The target was a DUF5405 family protein from Rouxiella. Its site comprised two helical stretches and the loop between them, offering hydrophobic side chains, polar groups and exposed backbone.

Target sequence: MPKSAQDEIKYAFKDCQKIAITDAYFVVLNKGSFVLAQKVINKEDGREYLSTYAVYQNLVSLLNDFVHRSVSELIYNKQKTTAKDLTAALSRLGGLCESVMDKLNKEVAQ

The starting design was a 67-residue minibinder: MNIFDFVEEEIEEIKDPEERRKHRRRLRFLMLIQAQPSVENVRFVARRIGPREYELFPEPIPPEELQ

The two are predicted to dock like this:
Amino acid sequence: MPKSAQDEIKYAFKDCQKIAITDAYFVVLNKGSFVLAQKVINKEDGREYLSTYAVYQNLVSLLNDFVHRSVSELIYNKQKTTAKDLTAALSRLGGLCESVMDKLNKEVAQ
Amino acid sequence: MNIFDFVEEEIEEIKDPEERRKHRRRLRFLMLIQAQPSVENVRFVARRIGPREYELFPEPIPPEELQ
Repeated sequence: MPKSAQDEIKYAFKDCQKIAITDAYFVVLNKGSFVLAQKVINKEDGREYLSTYAVYQNLVSLLNDFVHRSVSELIYNKQKTTAKDLTAALSRLGGLCESVMDKLNKEVAQ
Repeated sequence: MNIFDFVEEEIEEIKDPEERRKHRRRLRFLMLIQAQPSVENVRFVARRIGPREYELFPEPIPPEELQ
């Protein structure tokens, strides 16, 4: 999570807990809902903010759509691949999802 | 063959037990997540085009398989 002046990402959904999936995608916990947000940089001032992609009733639905987007981008950018590269890519996505679940459990358990 | 089943087979060929277990765990978690309905209603499949080289395709999920 970036440590910018005034924590711009935190301000966009102030009072909401945020969990990074990648440098570009975040889960925002908003009053019982889960928001899949994408980090966007304002071209005029370089400030970062979170843009809502979608809102979900549960985390697993959010992660499912995040994975779907990620695999679709993989296919769009590199339709032909090797067994090794595909395995590494899918394993990485699984690891990202696990990390989000672990971070959520830590945040809630407090 | 869908990409998740294919990758599961590839993971079992990994010789290092620690790496194999790590990848197995991560793929199984990913497949559990993918068992949920998706807004896009698409699954991903692989077609072999050479030795350990594959072409990936999105494939529509038939409405009768949606949950």

Nothing was measured in the laboratory; every structure and outcome came from computational prediction. The binder met the site with two helices, two strands and their connecting loops. Each mutant was made from, and compared with, the best design so far, called the incumbent.

## Mutant 1: V7->L/R25->E/P37->I

The substitutions V7->L/R25->E/P37->I were expected to hurt greatly, and no reliable complex emerged. In the binder's first helix, V7 had rested against target L86, T87 and L90. In the second, R25 had formed a salt bridge with target E98, while the backbone of loop residue P37 had hydrogen-bonded to target N64. Charge reversal probably introduced repulsion, and leucine may have crowded its site, but these effects could not be separated.

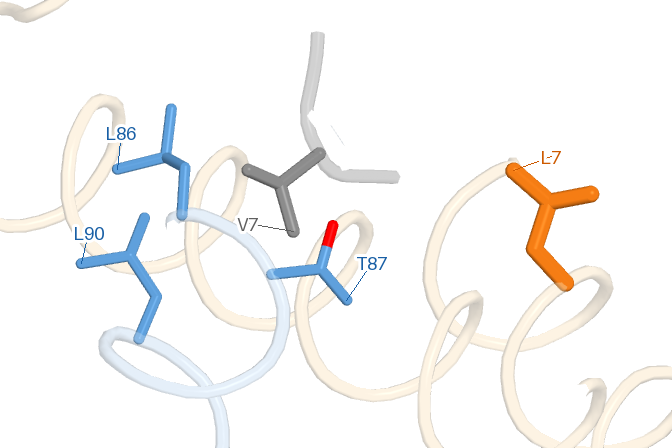
V7->L laid onto the earlier pose, with the old side chain gray, the new one orange and target L86, T87 and L90 blue. Each close-up shows one of several predicted models, with close polar atoms joined by dashes; only those that persist from model to model count as bonds in the text.

## Mutant 2: V7->M/Y54->F

Combining V7->M/Y54->F was expected to hurt. The longer methionine kept target L90 and reached S91, but left L86 and T87. On the binder's second strand, F54 retained tyrosine's backbone hydrogen bond to target T81 and its contact with A83. The altered packing thus pointed toward position 7, without isolating it.

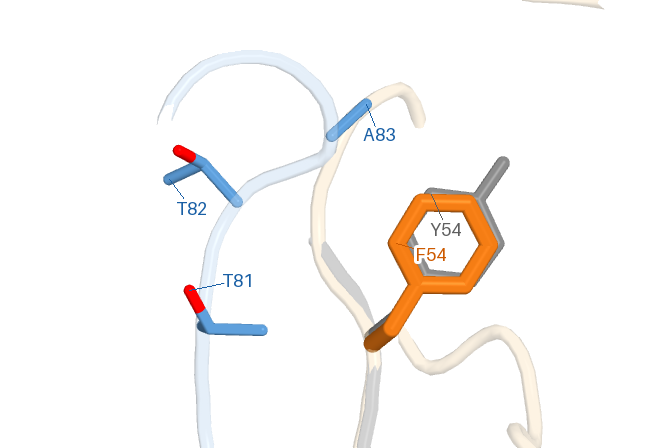
Y54->F beside target T81, T82 and A83.

## Mutant 3: I33->N

On its own, I33->N was expected to hurt. This second-helix isoleucine had nestled against target L63, N64 and C97, whereas asparagine touched only V60. Binder Q34 also lost its hydrogen bond to the backbone of target N64, and first-helix contacts shifted. A polar amide apparently made a poor replacement for hydrocarbon in this partly hydrophobic patch.

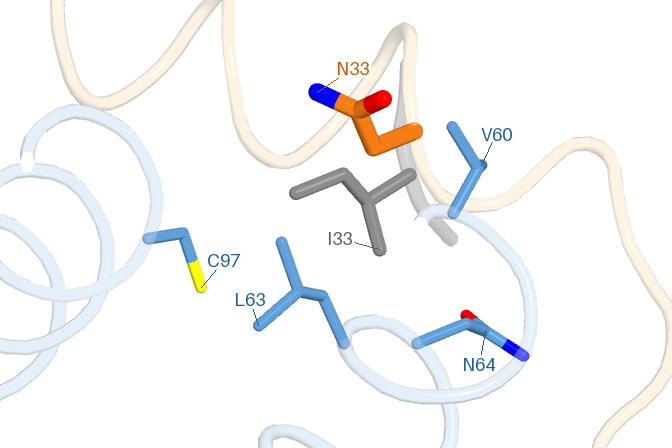
I33->N with target V60, L63, N64 and C97.

## Mutant 4: I33->Y/Y54->Q

The pair I33->Y/Y54->Q was expected to hurt severely. The binder could not be placed with confidence, so its new contacts were unknown. Tyrosine may have been too bulky beside target L63 and C97, and glutamine may have covered target A83 less well than a ring.

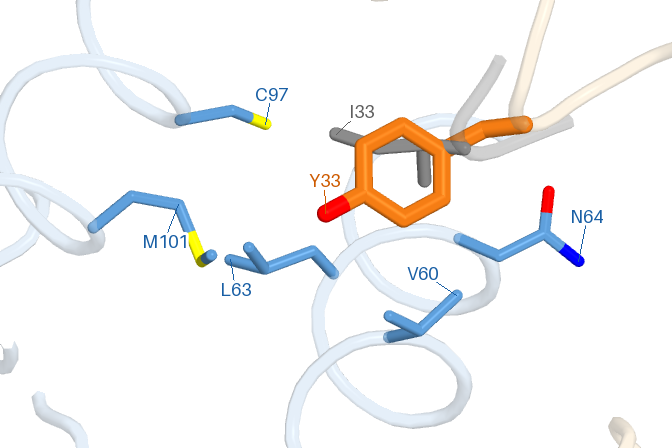
I33->Y with target V60, L63, N64, C97 and M101.

## Mutant 5: Y54->L

The single substitution Y54->L was expected to help. Leucine preserved the backbone hydrogen bond with target T81 and the packing against A83, and added contact with T82, although binder F6 lost target L86. A branched aliphatic side chain seemed to fit this turn of the target better than a flat ring. This mutant became the incumbent.

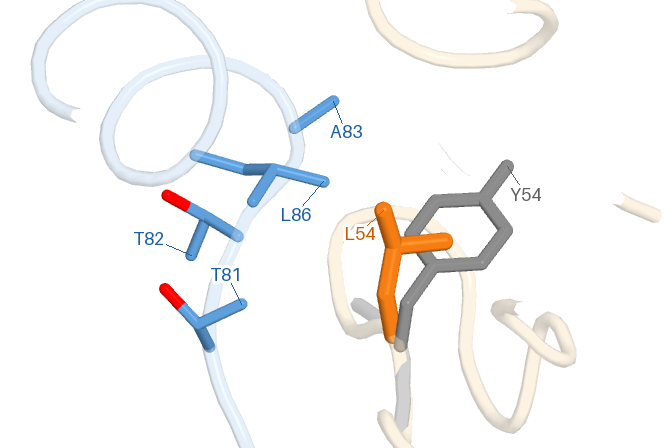
Y54->L beside target T81, T82, A83 and L86.

## Mutant 6: V7->N

V7->N was expected to hurt badly, leaving no dependable model of the complex. In the incumbent, valine lay against target L86 and T87. Asparagine is similar in size but polar, so the likely penalty was burying an amide where hydrophobic packing had been.

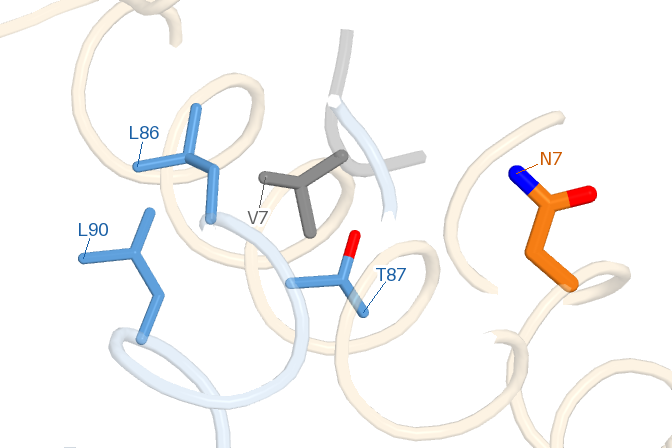
V7->N laid onto the earlier pose, near target L86, T87 and L90.

## Mutant 7: R25->F/Q34->H

Together, R25->F/Q34->H were expected to hurt greatly. Phenylalanine still touched target E98 but had no charge for the salt bridge. At the end of the binder's second helix, Q34 had bonded to both side chain and backbone of target N64. Histidine kept only the side-chain bond and traded target V67 for H68. Either polar loss could have contributed.

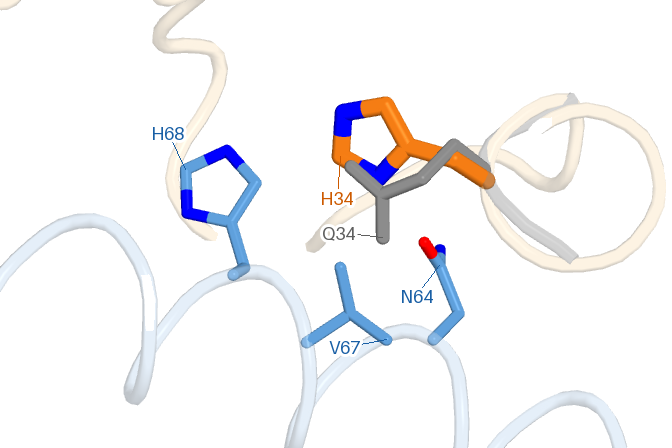
Q34->H with target N64, V67 and H68.

## Mutant 8: I3->L

I3->L was expected to make little difference. In the first helix, leucine kept target L86 but lost L90. Backbone hydrogen bonds from binder P37 to target N64 and from binder L56 to the side chain of target Q79 also disappeared. These contacts seemed dispensable here, but with no gain, the incumbent kept I3.

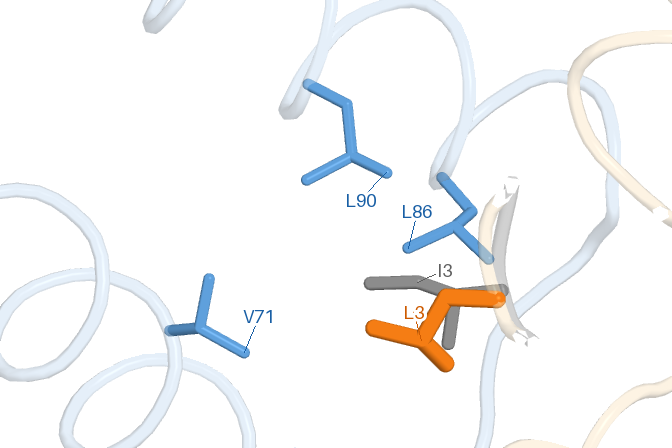
I3->L near target V71, L86 and L90.

## Mutant 9: H23->F/F29->Y/F44->E

The triple substitution H23->F/F29->Y/F44->E was expected to hurt severely and yielded no trustworthy arrangement. In the second helix, H23 had made a hydrogen bond to target S91 that phenylalanine could not supply, and F29 had covered target C97, E98 and M101. On the first strand, F44 had lain across target H68, V71, S72 and I75. Putting a charge on that largely nonpolar surface was a plausible cause, though not an isolated one.

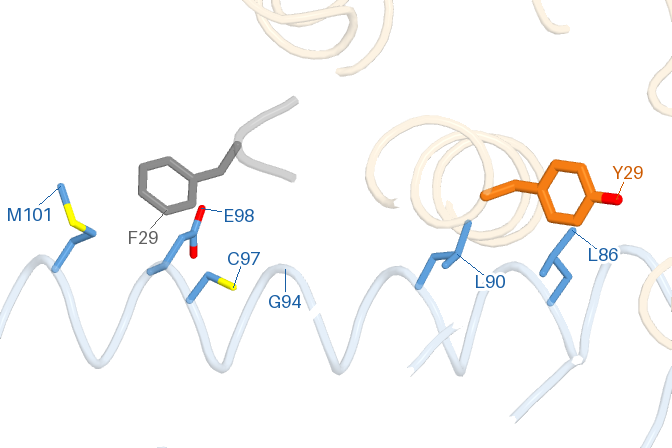
F29->Y laid onto the earlier pose, with target residues including C97, E98 and M101.

## Mutant 10: F44->L

By itself, F44->L was expected to hurt. Leucine retained target V71 but no longer reached H68, S72 or I75, and the neighboring binder strand lost some contact with target Q79. Hydrophobicity alone appeared insufficient; this stretch of target helix seemed to need the breadth of an aromatic ring.

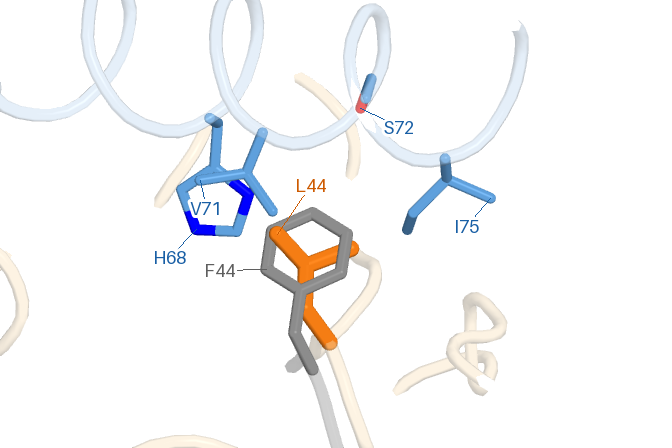
F44->L with target H68, V71, S72 and I75.

## Mutant 11: V7->L/Q34->L/L54->F

Introducing V7->L/Q34->L/L54->F was expected to hurt greatly. Binder L7 exchanged target L86 for L90, and nearby binder I11 lost target T87. Leucine at 34 lay against target V67 and H68 but could not replace glutamine's hydrogen bonds to N64. Phenylalanine at 54 gave up target T82. With separate parts of the interface disturbed, no single cause could be assigned.

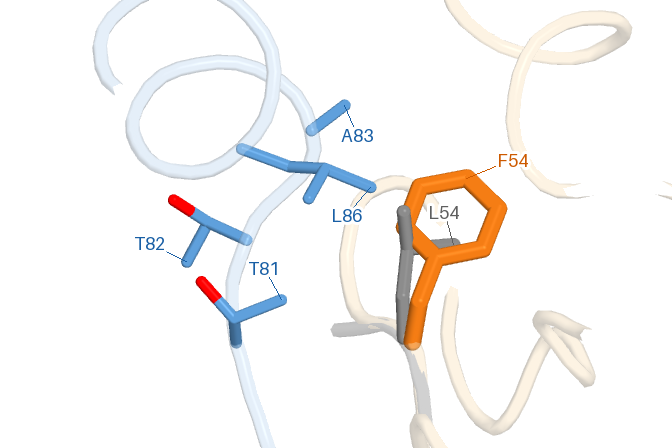
L54->F beside target T81, T82, A83 and L86.

## Mutant 12: R26->H/Q36->S

The pair R26->H/Q36->S was expected to help. In the second helix, histidine kept arginine's packing against target S91, G94 and G95 and added hydrogen bonds to the side chain and backbone of S91. Glycines leave a helix surface open, which may have suited a compact polar ring. In the binder's loop, S36 only grazed target V60 and N64, and several hydrogen bonds to N64 were lost. Histidine was therefore the likelier contributor, but was never tested alone. Both substitutions joined L54 in the incumbent.

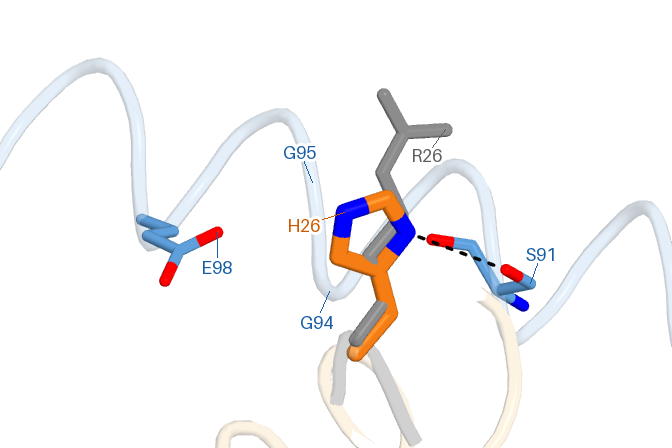
R26->H with target S91, G94, G95 and E98.

## Mutant 13: L32->R/Q34->K/R52->D

In combination, L32->R/Q34->K/R52->D were expected to help. Lysine at 34 kept a hydrogen bond to target N64 and added packing against N64 and V67, consistent with its long hydrocarbon stem and polar tip. In a binder loop, D52 settled against target T82, which arginine had only brushed. Second-helix position 32 made no lasting target contact before or after. Binder I33 and S36 also gained hydrogen bonds to target N64, while binder L56 lost one to target Q79. The credit could not be divided, and all three substitutions were carried forward.

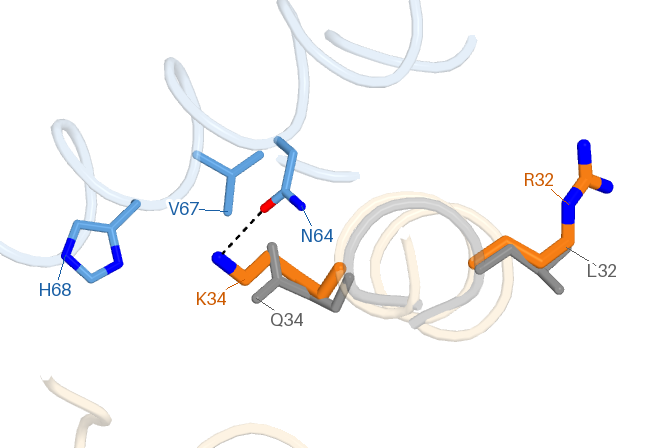
Q34->K and L32->R with target N64, V67 and H68.

## Mutant 14: I3->L/V7->L

I3->L/V7->L was expected to hurt badly. Binder L3 exchanged target V71 for L86, binder L7 kept all of valine's partners, and binder F6 lost target A83. These modest changes did not explain so large a decline. Because I3->L had been neutral in an earlier incumbent, suspicion fell on the extra bulk at position 7.

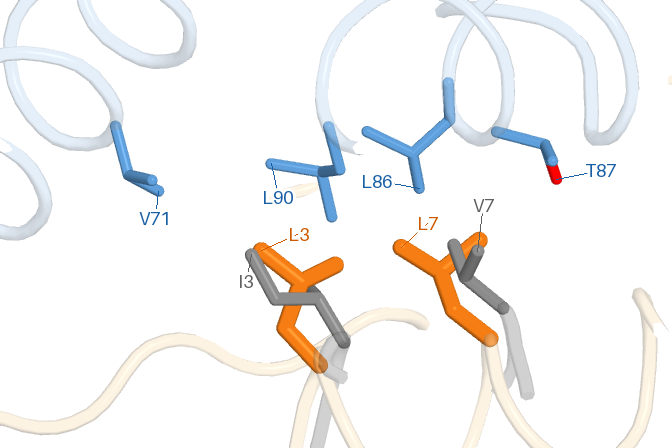
V7->L and I3->L with target V71, L86, T87 and L90.

## Mutant 15: V7->L/P58->I

Pairing V7->L/P58->I was expected to hurt greatly. On the second strand, I58 met target S72 and I75, where proline had scarcely reached I75. However, binder L7 lost target L86, and its helix neighbors F4 and I11 lost target L90 and T87, respectively. The bond from binder K34 to target N64 also vanished. Leucine may have displaced the first helix, although a cost of removing proline could not be excluded.

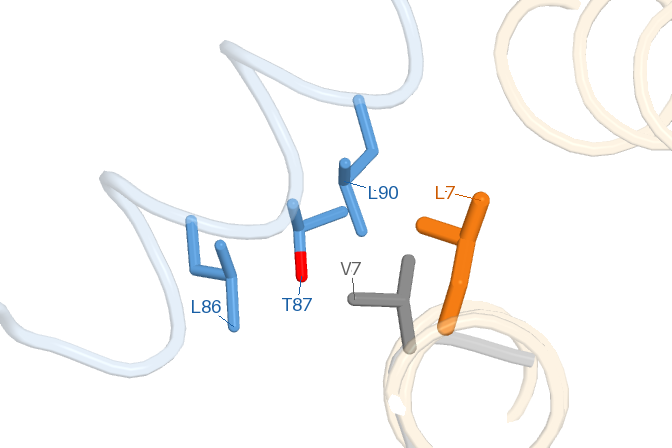
V7->L beside target L86, T87 and L90.

## Mutant 16: I33->T/L56->K

The substitutions I33->T/L56->K were expected to hurt severely, and the binder's placement became uncertain. On the second strand, L56 had fitted among target I75, T81 and L86 while pairing its backbone with Q79. Lysine would have brought a charge into that mostly hydrophobic space, and threonine at 33 offered less nonpolar surface to target L63. Either could have been responsible.

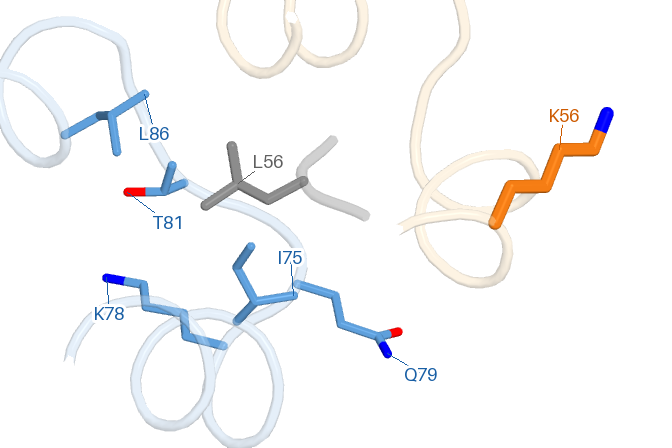
L56->K laid onto the earlier pose, with target I75, K78, Q79, T81 and L86.

## The final design

Mutant 13 was the best design overall and was predicted to be far better than the start. It carried R26->H/L32->R/Q34->K/Q36->S/R52->D/Y54->L.

Final sequence: MNIFDFVEEEIEEIKDPEERRKHRRHLRFLMRIKASPSVENVRFVARRIGPDELELFPEPIPPEELQ

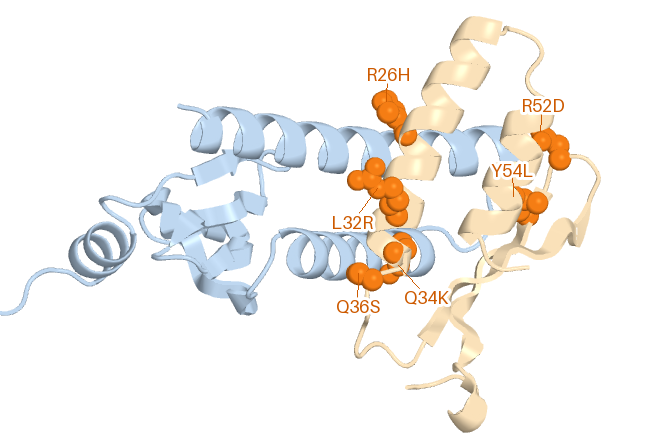
The final complex, with the target pale blue, the binder pale orange and side chains that differ from the start as orange spheres.

The predictions favored hydrophobic side chains closely matched in size to their sites. On the binder, these were valine at 7 against target L86, T87 and L90, isoleucine at 33 against target L63, a broad aromatic ring at 44 over target V71 and I75, and leucine at 54 beside target T82 and A83. Binder F29, L30 and L56 supplied further packing, though none was tested alone, and the backbones at 54 and 56 paired with the target loop.

Around this core, the favored designs placed a positive charge at binder position 25 opposite target E98, hydrogen-bonding histidines at 23 and 26 opposite target S91, and a long hydrogen-bond donor at 34 opposite target N64. The predictions argued against polar residues at 7 or 33 and a smaller side chain at 44. Less directly, through combined substitutions, they also discouraged enlarging position 7, placing charges at 44 or 56, and giving up the salt bridge to target E98.